# Minibinder substitutions against a bacterial molybdopterin synthase sulfur carrier subunit

Target, the molybdopterin synthase sulfur carrier subunit: MVKVHIPQLFRQQAGGATTVEATGTTLREIVADLVRQFPALENRVIDDAGIRPEILLAVGADEAFDANQAVAPGSEVFILPAIAGG

Starting binder: MSRIAREWARAVRQLRVALRRFLAALRALERSIRENGGPTREALNNFLDIAGFFIYVVKEFPREKRRLRRMAARGEDPQ

Predicted structure:
Amino acid sequence: MVKVHIPQLFRQQAGGATTVEATGTTLREIVADLVRQFPALENRVIDDAGIRPEILLAVGADEAFDANQAVAPGSEVFILPAIAGG
Amino acid sequence: MSRIAREWARAVRQLRVALRRFLAALRALERSIRENGGPTREALNNFLDIAGFFIYVVKEFPREKRRLRRMAARGEDPQ
């Protein structure tokens, strides 16, 4: 089980949830499980090209850039808006 | 650099990166207010989401400190 934090952008699509528990061993699998629970999220976070450019994903405190990266059980995943910084 | 020193550097870098994202979101919020006479819903929501993540990273830092000190005390320097 992985706790997924849902951004305001997707709050309606996730039925108003601020966090959702998902199963999977990679980010792609975890997001696929979210889409199974909330079909309106299809292709909004990850698509066949990878993580959407308007989306930032983090596993714990580490930003993630590879949709296929492994995610350990009990991890937290953050779905966030990508805002240019630096 | 030792394994533990690398882990400390990583924890600090996570905080620095999260701070950079927070400041970028804050600047976008300030620009939205300046340009529109108040924040757009998008700018405010984006800021609050990023701020929540920054707070999470800050709260995780003491937990990481405790973990690294336990590893050093036990001689469990990860390989």

All structures and binding effects here were computed, not measured, and may be mistaken.

## Helix 1 and the target's Glu63

Round 1 made the substitution R21H, and predicted affinity increased. Arg21, on the binder's first helix, had rested against the target's Leu56 and formed a salt bridge with Glu63. His21 kept the Leu56 contact and hydrogen-bonded to Glu63 instead, so a compact polar ring may suit this spot better than a long, flexible cation. This variant became the parent sequence.

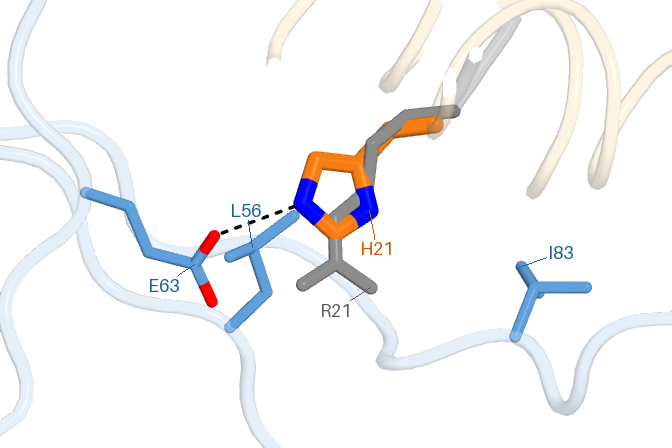
R21H near target Leu56, Glu63 and Ile83, with the old side chain in gray, the new one in orange and target residues in blue. Only one of the repeated predictions is pictured each time, with dashes for its possible hydrogen bonds; only those that persist from model to model count as bonds in the text.

## Helix 2 and the target's strands

In round 2, F53V/V57I was predicted to bind far worse. On the binder's second helix, Phe53 had covered the target's Ala58, Ala61, Phe78 and Leu80, while Val57 touched Ala61. The variant could not be placed reliably on the target. Shrinking the ring probably left that hydrophobic patch unfilled, though Ile57 may have contributed.

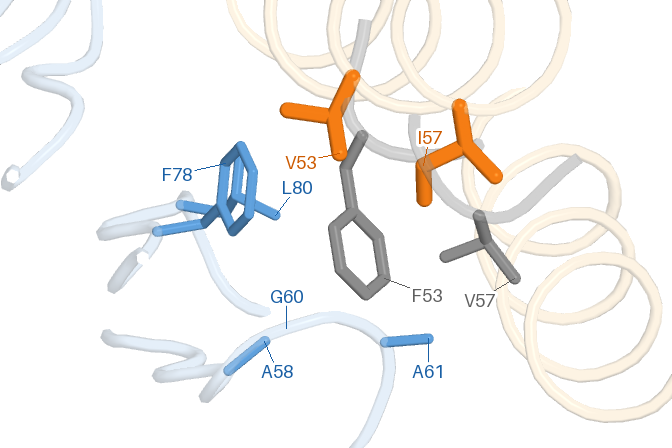
F53V/V57I with target Ala58, Ala61, Phe78 and Leu80.

Round 3 introduced A28M/D49Y, giving what was expected to be a weaker binder. Asp49 had sat against the target's Pro7 and hydrogen-bonded to the Gln8 backbone. Tyr49 bonded to the backbone of His5 and Ile79 instead, and the binder shifted, taking His21 away from target Leu56 and Glu63. Met28 found no lasting partner. The bulky tyrosine may have gained its contacts at the cost of the original fit.

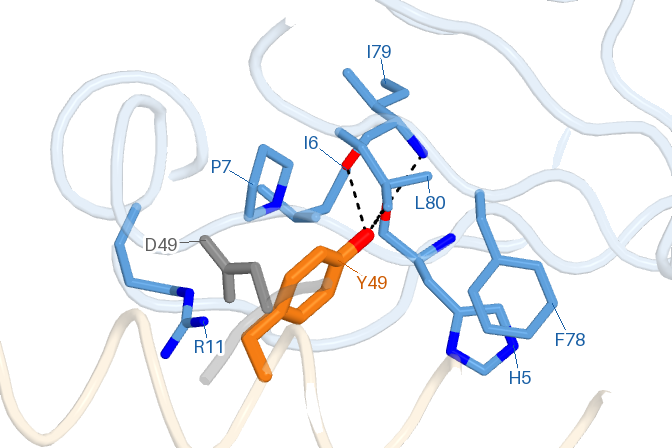
D49Y with target His5, Ile6, Pro7 and Ile79.

Y56Q, in round 4, decreased predicted affinity. The binder's Tyr56 had lain across the target's Gly60, Glu76 and Phe78, whereas Gln56 reached only Phe78. Glycine has no side chain and leaves room for a flat ring to lie close, which a slender amide probably could not exploit.

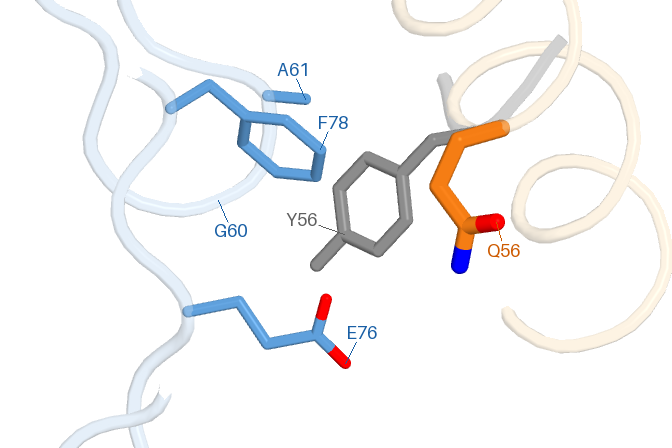
Y56Q with target Gly60, Glu76 and Phe78.

With F53Y in round 5, predicted affinity was essentially unchanged. Tyr53 still covered the target's Ala58, Phe78 and Leu80, and it added hydrogen bonds to the backbone of Gly60 and Ala61. Its packing against Ala61 went, as did that of binder Gln14 against target Asp62, so gains and losses may have cancelled. The parent sequence kept Phe53.

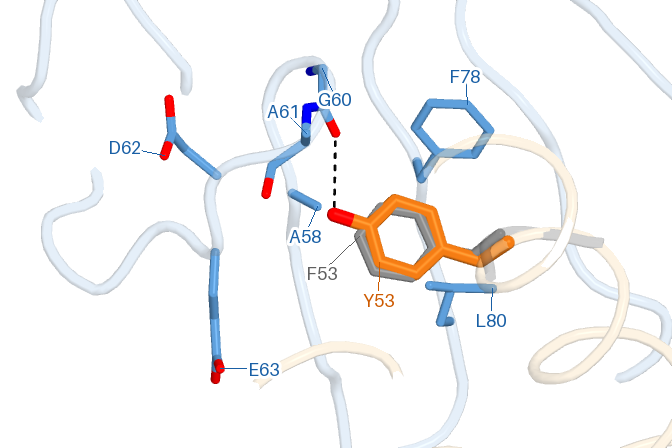
F53Y with target Ala58, Gly60, Ala61, Phe78 and Leu80.

Round 6 combined V17Y/Y56K, and the model made binding much less likely. Lys56 formed a salt bridge with the target's Glu76 and still touched Phe78, but lost Gly60. The binder's Glu60 now lay near Glu76, an unfavorable pairing of negative charges. On helix 1, Tyr17 pressed against target Glu63, which Val17 had only grazed, and His21 lost its hydrogen bond there. Either substitution could have been responsible, and the new salt bridge did not compensate.

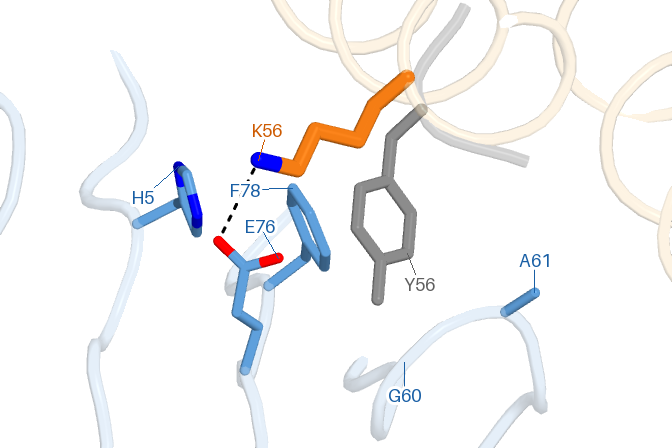
Y56K with target Gly60, Glu76 and Phe78.

## The loops flanking the hydrophobic patch

Round 7 tested A24N, which was predicted to bind about as well as the parent sequence. Ala24 on helix 1 had only brushed the target's Ile83, while Asn24 lay against both Ile83 and Gly85. Extra contact with this probably flexible tail seemed to be worth little, and Ala24 stayed.

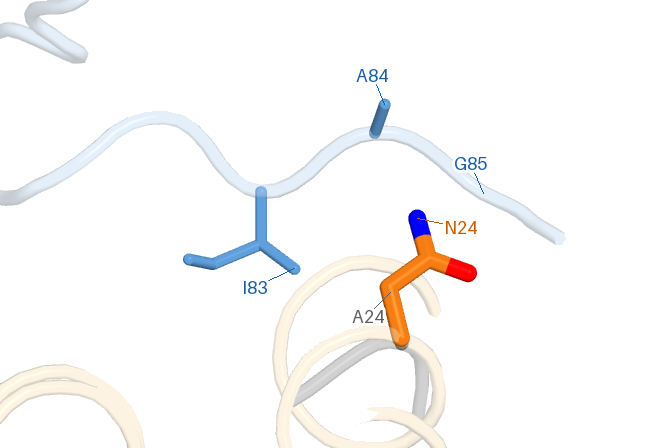
A24N with target Ile83 and Gly85.

Predicted affinity decreased in round 8 with R10E/F53L. On helix 1, Glu10 replaced a salt bridge to the target's Asp62 with a like-charge approach, although the binder's Arg13 took over the pairing. Leu53 retained target Ala58, Phe78 and Leu80 but not Ala61, and binder Ile50 came away from target Pro81. Repulsion, poorer packing or both could explain the decline.

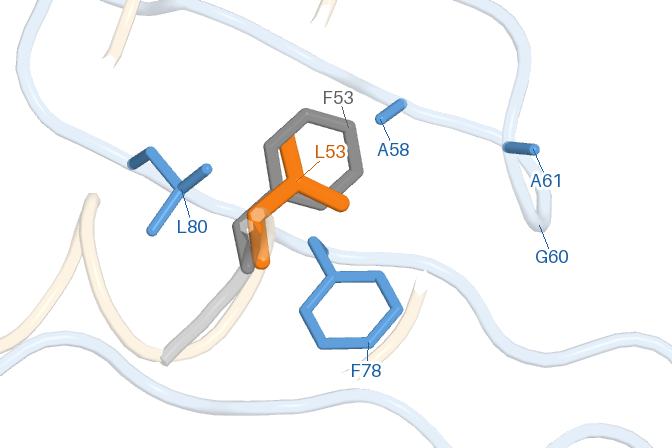
F53L with target Ala58, Ala61, Phe78 and Leu80.

The round 9 pair, N45E/N46Y, was expected to be a much weaker binder. Both helix 2 positions kept their partners on the target, Gln8 for Glu45, and Pro81 and Ile83 for Tyr46. The binder's neighboring Ile50, however, moved from Pro81 and Ile83 to Leu80. The larger ring may have crowded it out, though the added charge at 45 could also have mattered.

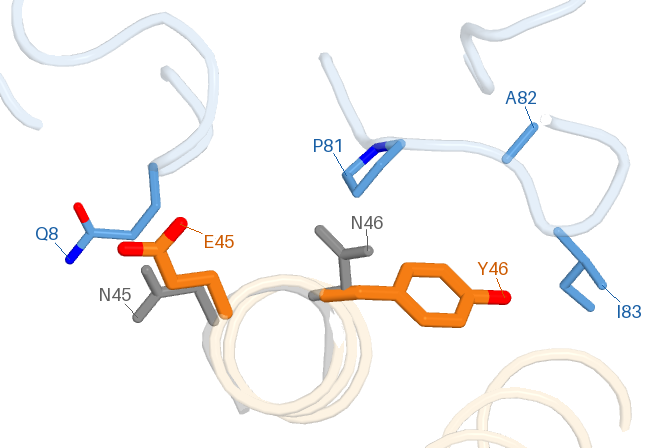
N45E/N46Y with target Gln8, Pro81 and Ile83.

Round 10 brought A25F/N46Y, which was predicted to bind far worse. Ala25 on helix 1 had been just within reach of the target's Ile83, which Asn46 also contacted. With large rings at both positions, no dependable binding arrangement emerged. Tyr46 was common to this round and the previous one, suggesting limited room there, but it was never tested alone.

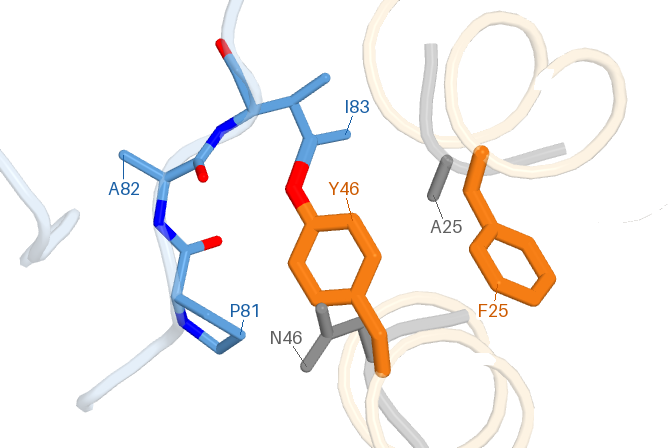
A25F/N46Y with target Pro81 and Ile83.

In round 11, R10K left predicted affinity about where it was. Lys10 made only glancing contact with the target's Asp62, in place of the salt bridge from Arg10. That bridge therefore seemed dispensable, at least with a positive charge still present. The parent sequence retained Arg10.

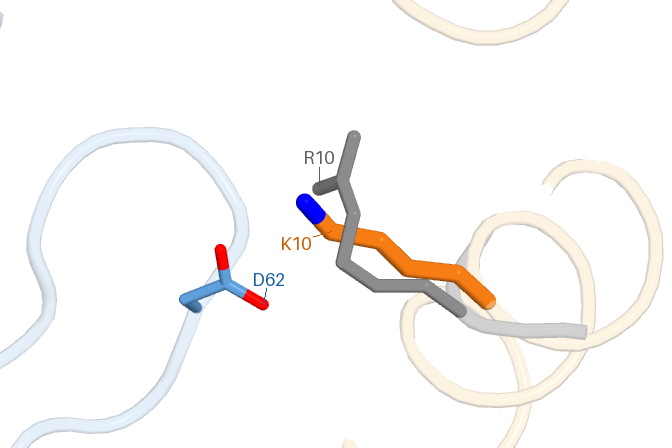
R10K with target Asp62.

R10N/F53M followed in round 12, and predicted affinity decreased sharply. Asn10 had no persistent contact, and the binder's Arg13 again paired with target Asp62. Met53 held the target's Phe78 and Leu80 but lost Ala58 and Ala61, while binder Ile50 slid from target Pro81 to Leu80. Since the Arg10 bridge had appeared expendable, incomplete coverage of the patch was the likelier cause, although neither substitution was isolated.

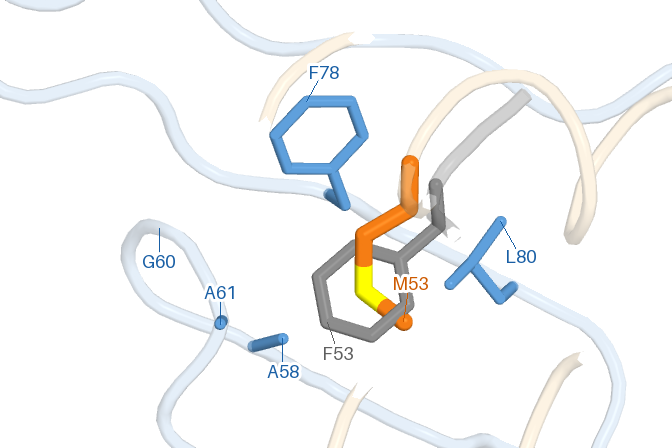
F53M with target Ala58, Ala61, Phe78 and Leu80.

After R27K in round 13, the binder was about as likely to bind as before, by the model. Arginine and lysine at this helix 1 position both merely skimmed the target's terminal Gly86. The swap conserved the charge at a peripheral site, and it was not kept.

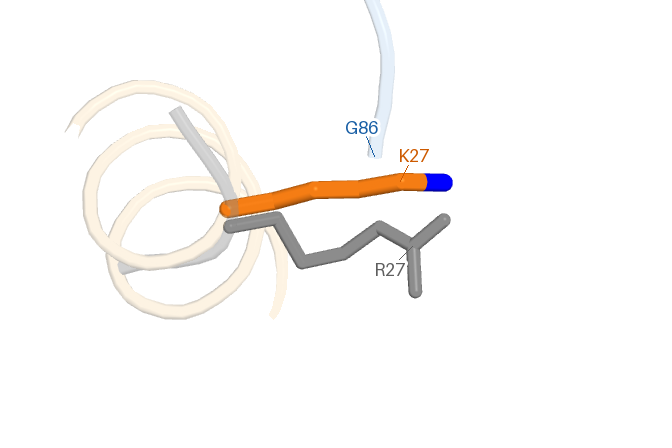
R27K with target Gly86.

Round 14 paired R10K/D49E, and the result was predicted to bind worse. Lys10 had no stable partner. Glu49 kept the target's Pro7 and the hydrogen bond to the Gln8 backbone, adding packing on Gln8 and a salt bridge with Arg11, but binder Ile50 lost target Pro81. Because R10K alone had been neutral, D49E was the likelier cause. Its extra methylene may have pushed helix 2 slightly out of place.

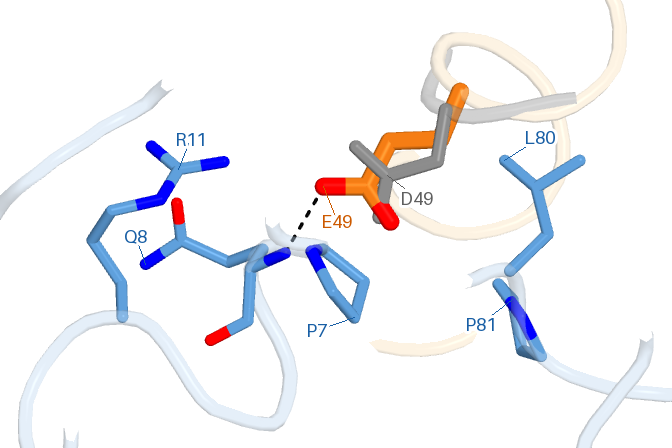
D49E with target Pro7, Gln8, Arg11 and Pro81.

N45S, in round 15, made no appreciable difference to predicted affinity. The binder's Ser45 touched the target's Gln8 just as Asn45 had, so either small, neutral polar side chain appeared adequate. Asn45 remained in the parent sequence.

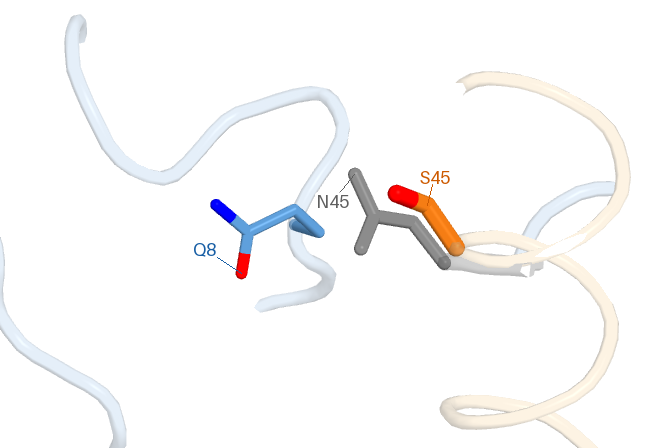
N45S with target Gln8.

## Helix 2 from the target's Gly60 to Ile83

Round 16 made F53Y/E60Q, which was expected to be a stronger binder. Tyr53 again covered the target's Ala58, Phe78 and Leu80 and hydrogen-bonded to the backbone of Gly60 and Ala61. F53Y alone had been neutral, so the gain pointed to E60Q, by itself or together with the tyrosine. The contacts did not explain it, as neither Glu60 nor Gln60 of the binder consistently touched the target. Removing a negative charge may have eased longer-range repulsion from target Glu76, which Glu60 had approached in round 6. Both substitutions entered the parent sequence.

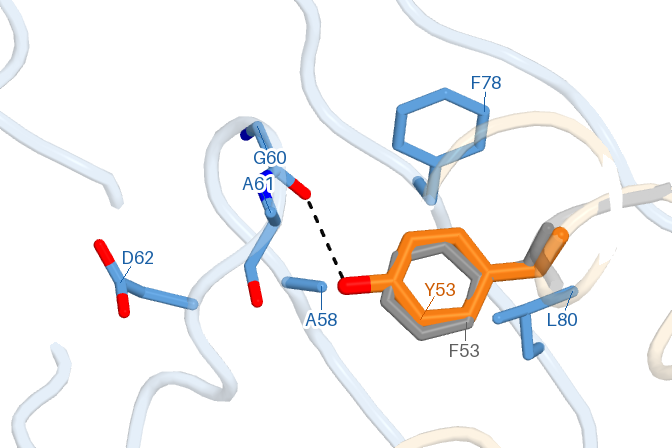
F53Y with target Ala58, Gly60, Ala61, Phe78 and Leu80.

In round 17, H21M/I50Y decreased predicted affinity relative to that new parent sequence. Tyr50 kept the target's Pro81 and Ile83, added Leu80 and hydrogen-bonded to the Pro81 backbone. Met21, though, lost the hydrogen bond to target Glu63 and scarcely reached Leu56, while binder Gln14 and Ala24 lost packing against Asp62 and Ile83, respectively. A looser helix 1 may have outweighed the gains on helix 2, but either substitution could have caused it. Neither was kept.

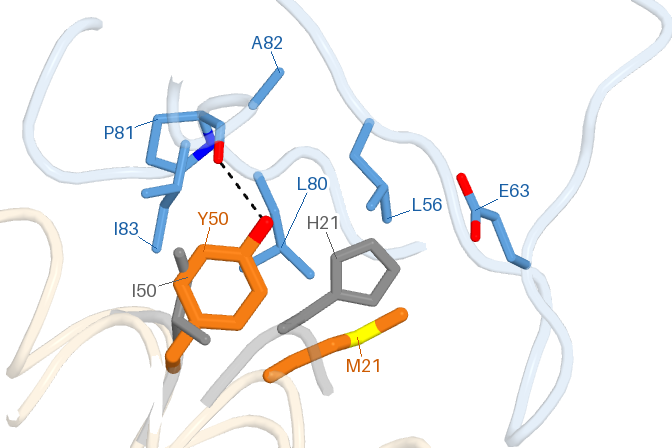
H21M/I50Y with target Leu56, Glu63, Leu80, Pro81 and Ile83.

## What this target wants from a binder

The best design was the one from round 16, carrying R21H/F53Y/E60Q. It was predicted to bind far better than the starting binder, with a confidently modelled interface.

Its sequence: MSRIAREWARAVRQLRVALRHFLAALRALERSIRENGGPTREALNNFLDIAGYFIYVVKQFPREKRRLRRMAARGEDPQ

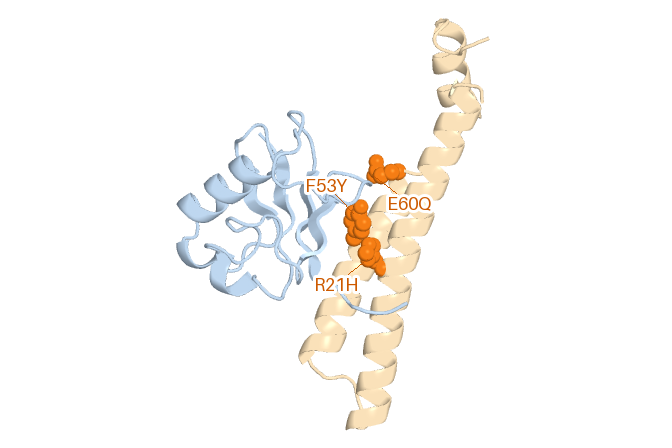
The whole final complex, with the target in pale blue, the binder in pale orange and the side chains that differ from the start as orange spheres.

The predictions favored aromatic rings on helix 2: Phe or Tyr at binder position 53 over the target's Ala58, Phe78 and Leu80, and Tyr56 across Gly60, Glu76 and Phe78. Beside them, binder Val57 touched target Ala61, and neutral Gln was preferred to Glu at binder position 60, at least alongside Tyr53.

At the other end of that helix, they favored keeping the binder's modest side chains: Asn or Ser at 45 against target Gln8, Asp49 at the Gln8 backbone, and Asn46 and Ile50 on Pro81 and Ile83. On helix 1, compact polar groups suited the target's acidic loop, with His21 bonding to Glu63 and Gln14, which was never varied, to Asp62. Binder positions 10, 24 and 27 tolerated the modest single substitutions tried.

The predictions argued against replacing the ring at binder position 56 and, with less certainty because those substitutions came in pairs, against nonaromatic residues at 53 or larger ones at 46 and 49. New salt bridges and hydrogen bonds did not reliably raise predicted affinity, and the favored designs preserved the existing fit of both helices.